# A helical minibinder for a plasmid stabilization protein

The starting design is a 90-residue helical minibinder that lays its second helix across the target, a plasmid stabilization system protein from candidate phyla bacteria. All structures and outcomes here are model predictions, not measurements.

Target: MKIVESHKFRKSFNSLDISVKRKTQKQFNLFLQNVFHPSLNTEKLEPKNKNIWSFRIDKNFRVIFTFTDKEKIYILDIGPHNIYKKIK

Starting binder: QKKEKEEEEAKEKAIEKLLEAIQKIAKKLKKSKLSKKEKMKILLSVFFDLFLRLMLYYNVTPKDLEKVYKKYKKKYPPKELEKAIKALKD

A model of the two together, with the target as the first chain:
């Protein structure tokens, strides 16, 4: 599995409070083992045809991503649970 | 196999660069007027920024980091680094 981060994700992650950074690292460790690990609550976001997915960091934060190619994942952003409303 | 050895060496080198960066920052912070709590926040924040990229691009795990740290801890003794590594395991 190959992962690439967007510039938006890097900027958003670097600006997070340290407690959220720590939880994000822990969740990414699970994600790298299994994209659908139960603790991540990975789900495909509406509209389904845009192929945008999310996984949970904690009750307040989610990571959004997409599958671009076979075995390749592009990380789009991290932020509060309503982050998908800000992506067009 | 030669490819597997090269990948393991790349992981170790990347981890060593992270540890060196953290040590340099810790030394600079030691000279600052910041509180101990503020120094720790800065060190941990930088650590998580760097370590996430090691995970994403070098497939480094917390176990890989701990292995390299133990091998070189005499060279990288800052107490702040030990706390950062412990935070990864919890």
């Amino acid at each position: 599995m190959k992962i690439v981060e967007s510039h938006k994700f890097r900027k958003s992650f670097n600006s997070l409070d340290i407690s959220v950074k720590r939880k994000t690292q822990k969740q990414f460790n699970l994600f790298l083992q299994n994209v659908f690990h139960p603790s991540l609550n990975t789900e495909k976001l509406e509209p389904k045809n845009k192929n945008i997915w999310s996984f949970r960091i904690d009750k307040n934060f989610r990571v959004i991503f997409t599958f671009t190619d076979k075995e390749k994942i592009y990380i789009l952003d991290i932020g509060p649970h309503n982050i998908y409303k800000k992506i067009k | 196999q030669k490819k597997e050895k090269e990948e393991e060496e790349a992981k170790e080198k990347a981890i060593e660069k992270l540890l060196e960066a953290i040590q340099k920052i810790a030394k600079k912070l030691k000279k600052s007027k910041l509180s101990k709590k503020e120094k720790m926040k800065i060190l941990l924040s930088v650590f998580f920024d760097l370590f996430l990229r090691l995970m994403l691009y070098y497939n480094v795990t917390p176990k890989d980091l701990e292995k390299v740290y133990k091998k070189y801890k005499k060279k990288y003794p800052p107490k702040e680094l030990e706390k950062a590594i412990k935070a990864l395991k919890d």

The binder's Phe48, Leu52, Met55 and Leu56 form a hydrophobic stripe against the target. Beside it, binder Asp49 and Arg53 make salt bridges with target Lys21 and Glu5, respectively, and the binder's tail reaches target Gln25 and Lys26. Each edit alters the binder's baseline, the best design so far.

## The second helix and its surroundings

Q: Does Asp49Leu/Tyr57Lys make the binder–target association less stable?

A: Yes, it is predicted to become less stable. Leu49 touches target Phe13 but gives up aspartate's salt bridge to Lys21 and contact with Asn14. Lys57 loses tyrosine's packing and backbone hydrogen bond at target Glu5. Either loss could be responsible.

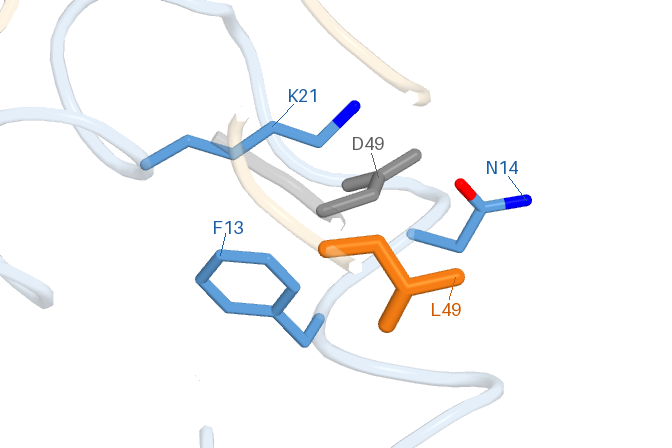
Asp49Leu near target Phe13, Asn14 and Lys21, with the old side chain gray, the new one orange and target residues blue. Here and below, any dashes link polar atoms that lie close in one sampled model; the text goes by what most predictions agree on, which may be fewer bonds.

Q: Relative to the baseline, would Asp49Val/Arg53Tyr be expected to raise or lower binding?

A: Lower it, most likely. Val49 rests against target Phe13 and Asn14, while Tyr53 finds no lasting partner. Both salt bridges disappear, and the new nonpolar contact apparently cannot compensate.

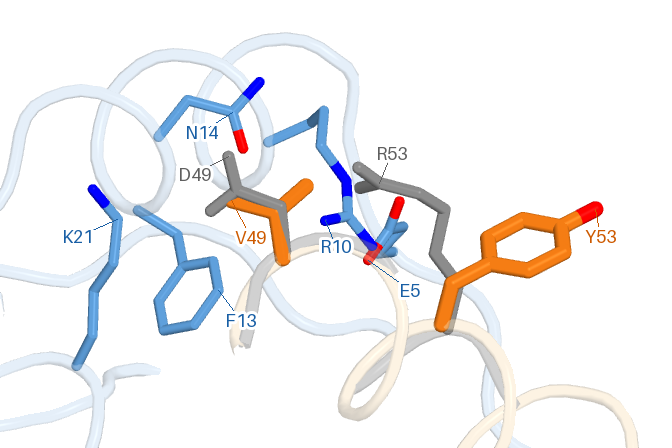
Asp49Val/Arg53Tyr with target Glu5, Arg10, Phe13, Asn14 and Lys21.

Q: Does the Phe48Asp/Leu52Arg variant hold on to the target more tightly?

A: Seemingly not; its predicted grip is far weaker, with no reliable placement on the target. Phe48 ordinarily covers target Ile18, Lys21 and Arg22, and Leu52 meets Phe9, Phe13 and Phe28. Burying charges on these largely nonpolar surfaces is probably costly.

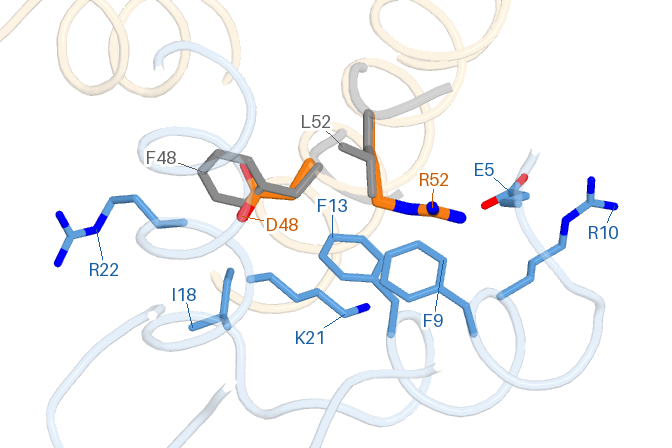
Phe48Asp/Leu52Arg overlaid on the baseline's pose, near target Phe9, Phe13, Ile18, Lys21 and Arg22.

Q: Does Leu44Ile/Met55Ile make the association less stable?

A: No, predicted stability is about the same. Ile44 still meets target Ile18, and Ile55 keeps Gln25, Phe28 and Asn29 while losing Leu32. Both sites seem to accept a similar hydrophobic side chain.

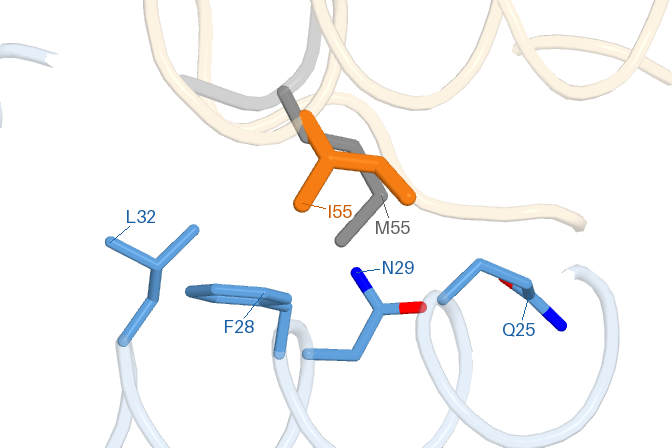
Met55Ile with target Gln25, Phe28, Asn29 and Leu32.

Q: Would Lys41Arg/Asp90Asn be expected to raise or lower binding?

A: Neither; it would likely leave binding unchanged. Arg41 leans on target Ile18, which lysine only grazes. Asn90 preserves the backbone hydrogen bond with target Lys26, which does not require a charged side chain.

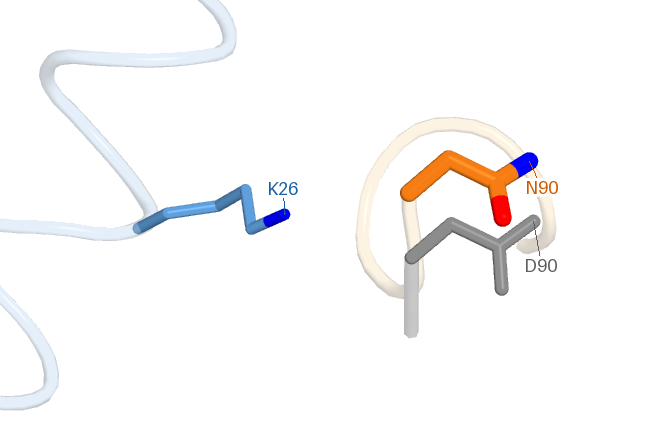
Asp90Asn beside target Lys26.

Q: Does the Leu44Lys/Asp49Ser variant hold on more tightly?

A: Seemingly not; its modelled grip loosens. Lys44 still touches target Ile18 but brings a charge to that hydrophobic spot. Ser49 hydrogen-bonds to target Asn14 and Lys21, perhaps a poor substitute for a salt bridge.

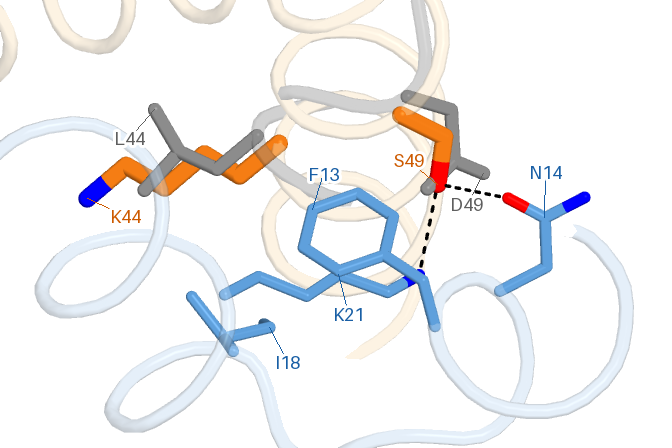
Leu44Lys/Asp49Ser with target Phe13, Asn14, Ile18 and Lys21.

Q: Does Phe51Gly/Arg53Asp make the association less stable?

A: Yes, according to the prediction. Gly51 loses most of the ring's contact with target Gln25, and glycine tends to destabilize helices. Asp53 gains a salt bridge with target Arg10 but now faces the like charge of Glu5. The two effects cannot be separated.

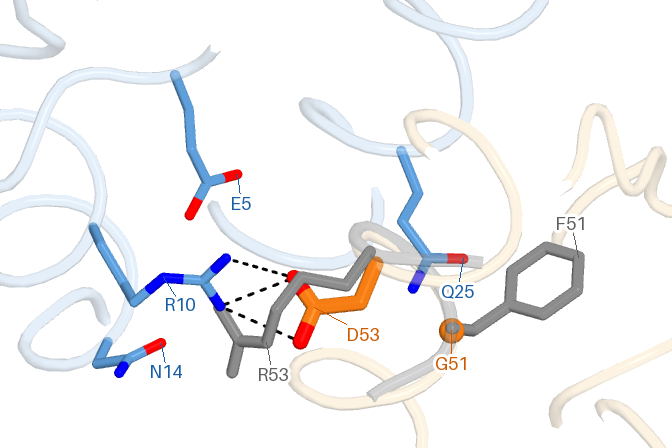
Phe51Gly/Arg53Asp with target Glu5, Arg10, Asn14 and Gln25.

Q: Would Phe48Tyr/Arg53Glu be expected to raise or lower binding?

A: Lower it sharply, most likely, and no dependable bound arrangement emerges. Tyrosine adds a hydroxyl where phenylalanine fits against target Ile18, Lys21 and Arg22, while glutamate could repel target Glu5. Without a trustworthy structure, both explanations are tentative.

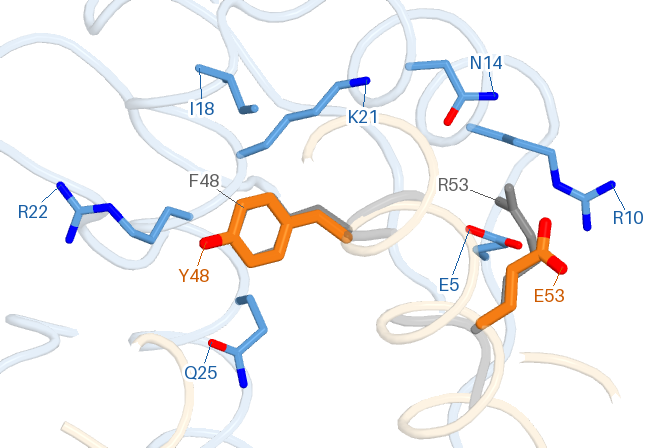
Phe48Tyr/Arg53Glu overlaid on the baseline's pose, near target Glu5, Arg10, Ile18, Lys21 and Arg22.

## The fourth helix and outlying positions

Q: Does the Ala87Leu/Leu88Ala variant hold on more tightly?

A: Seemingly yes, by prediction, and it becomes the baseline. Where Ala87 only brushes target Arg22, Leu87 nestles against it and makes backbone hydrogen bonds with Arg22 and Lys26. Position 88 trades contact with target Gln25 for a backbone hydrogen bond with Lys26. Shifting the bulk by one residue may seat this helix better.

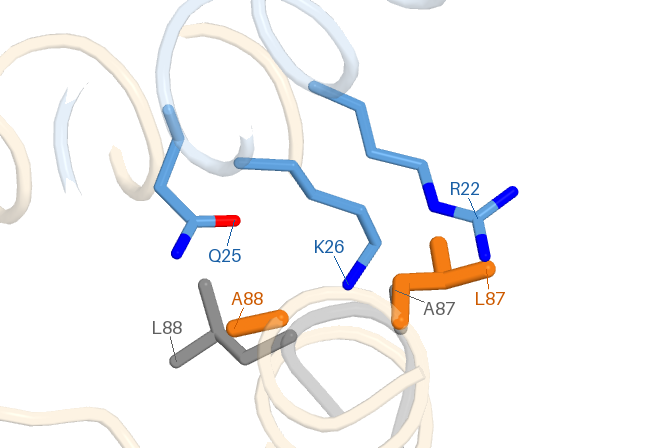
Ala87Leu/Leu88Ala with target Arg22, Gln25 and Lys26.

Q: Does Val46Lys/Pro78Ser make the association less stable?

A: No, the computed association becomes more stable, so these edits also join the baseline. Neither position, in the second helix or in a loop, consistently touches the target before or after. The contacts leave this gain unexplained.

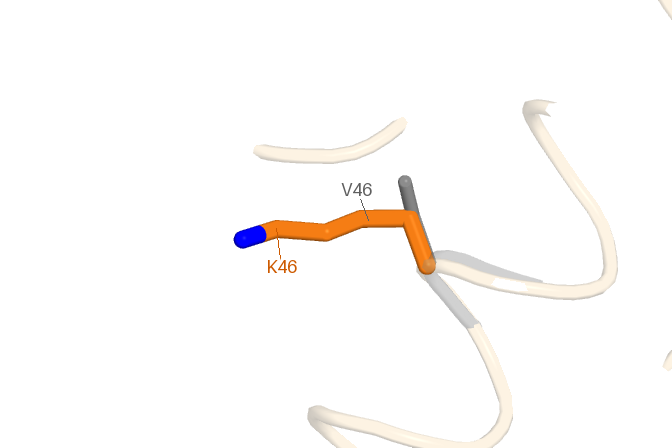
Val46Lys, with no target residue near enough to draw.

Q: Would Arg53Gln/Asp90Tyr be expected to raise or lower binding?

A: Neither; binding would likely stay similar. Gln53 hydrogen-bonds to target Glu5 and Arg10, so losing the salt bridge may be offset by removing repulsion from Arg10. Tyr90 keeps the backbone bond with target Lys26 and adds one with Arg22.

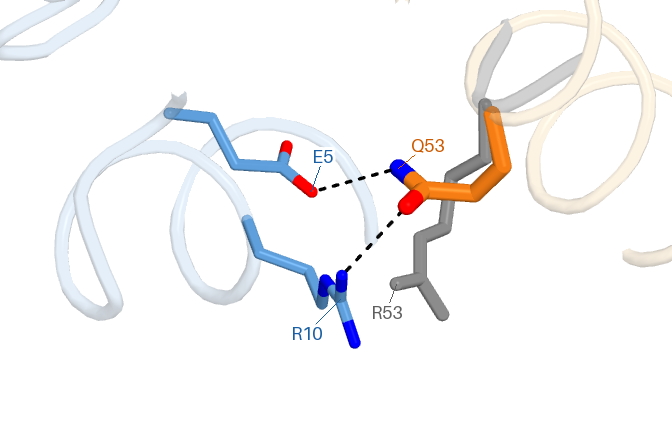
Arg53Gln with target Glu5 and Arg10.

Q: Does the Lys17Glu/Leu54Val variant hold on more tightly?

A: Seemingly not; its predicted grip stays similar. Neither site, in the first and second helices respectively, makes a lasting target contact with either side chain.

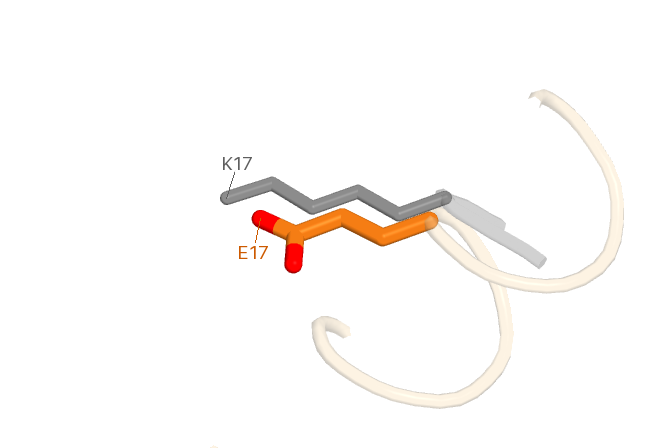
Lys17Glu, with no target residue close by.

Q: Does Gln1Ser/Glu7Lys make the association less stable?

A: No, modelled stability is about the same. Both positions lie at the binder's N-terminal end and stay off the interface, which may explain why even a charge reversal is tolerated.

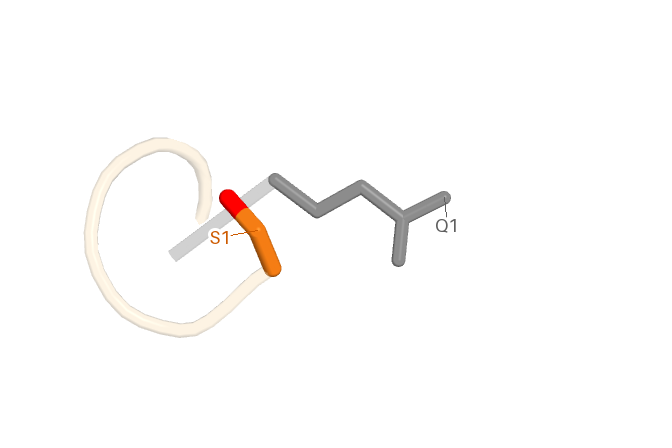
Gln1Ser, with no target residue within drawing range.

## Around the target's Glu5, Arg10 and Lys21

Q: Would Arg53Pro/Asp90Gln be expected to raise or lower binding?

A: Neither, most likely. Pro53 keeps contact with target Arg10 while shedding both the attraction to Glu5 and the repulsion from Arg10. Proline usually strains a helix, yet no net penalty shows. Gln90 retains the backbone bond with target Lys26 and hydrogen-bonds to Arg22, which loses its backbone bond with binder Leu87.

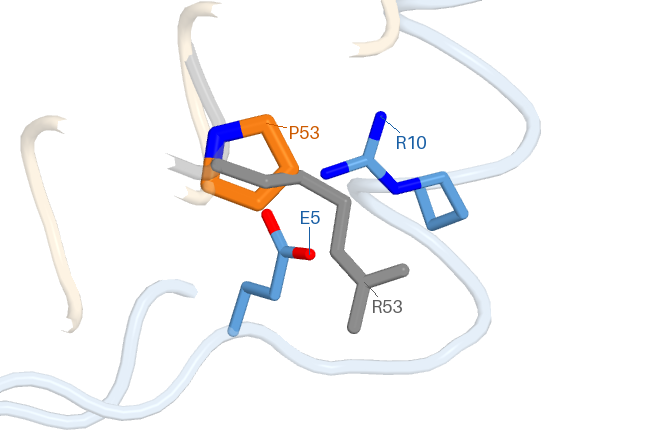
Arg53Pro with target Glu5 and Arg10.

Q: Does the Asp49Tyr/Phe51Tyr variant hold on more tightly?

A: Seemingly not; its computed grip loosens. Tyr51 keeps target Gln25, and Tyr49 spreads across Arg10, Phe13 and Asn14. However, target Lys21 loses both its salt bridge and its contact with binder Phe48. Broader packing again seems unable to replace the charge pair.

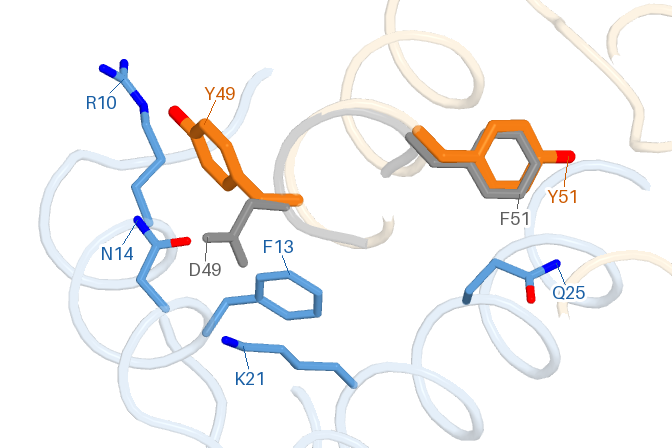
Asp49Tyr/Phe51Tyr with target Arg10, Phe13, Asn14, Lys21 and Gln25.

Q: Does Arg53Pro/Tyr57Lys make the association less stable?

A: No, predicted stability is about the same. Pro53 touches target Arg10, and Lys57 drops tyrosine's hydrogen bonds and packing at Glu5, although binder Leu56 now reaches that residue. This tolerance suggests that Asp49Leu was the costly part of Asp49Leu/Tyr57Lys, though the baselines differ.

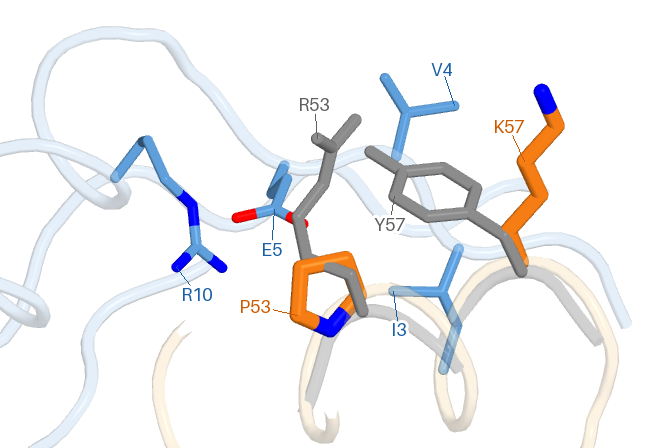
Arg53Pro/Tyr57Lys with target Ile3, Val4, Glu5 and Arg10.

## What the target wants from a binder

The best design carries Val46Lys/Pro78Ser/Ala87Leu/Leu88Ala and is predicted to bind better than the start, with a confidently modelled interface.

Final binder: QKKEKEEEEAKEKAIEKLLEAIQKIAKKLKKSKLSKKEKMKILLSKFFDLFLRLMLYYNVTPKDLEKVYKKYKKKYPSKELEKAIKLAKD

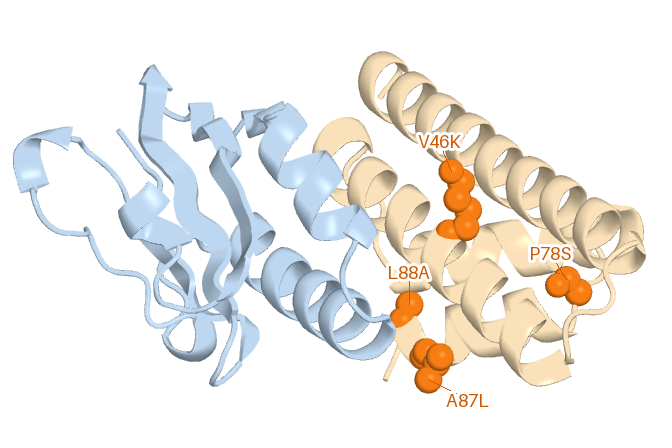
The final complex, with the target pale blue, the binder pale orange and side chains that differ from the start as orange spheres.

Because the edits come in pairs, single-position lessons are inferences. The predictions favor a hydrophobic stripe on the binder: Phe48 over target Ile18, Lys21 and Arg22, Leu52 among the target's phenylalanines, and nonpolar side chains at 44, 51, 55 and 56. They also favor Asp49 opposite target Lys21, since every design replacing it fares worse. Leu87 with Ala88 suits target Arg22 and Lys26, while Lys46 with Ser78 helps for reasons the contacts do not reveal.

Binder positions 53, 57 and 90 appear more flexible, with glutamine or proline tolerated at 53. The predictions argue against charges in the hydrophobic stripe and against trading Asp49 for more packing, and more tentatively against tyrosine at 48, glycine at 51 or an acid at 53.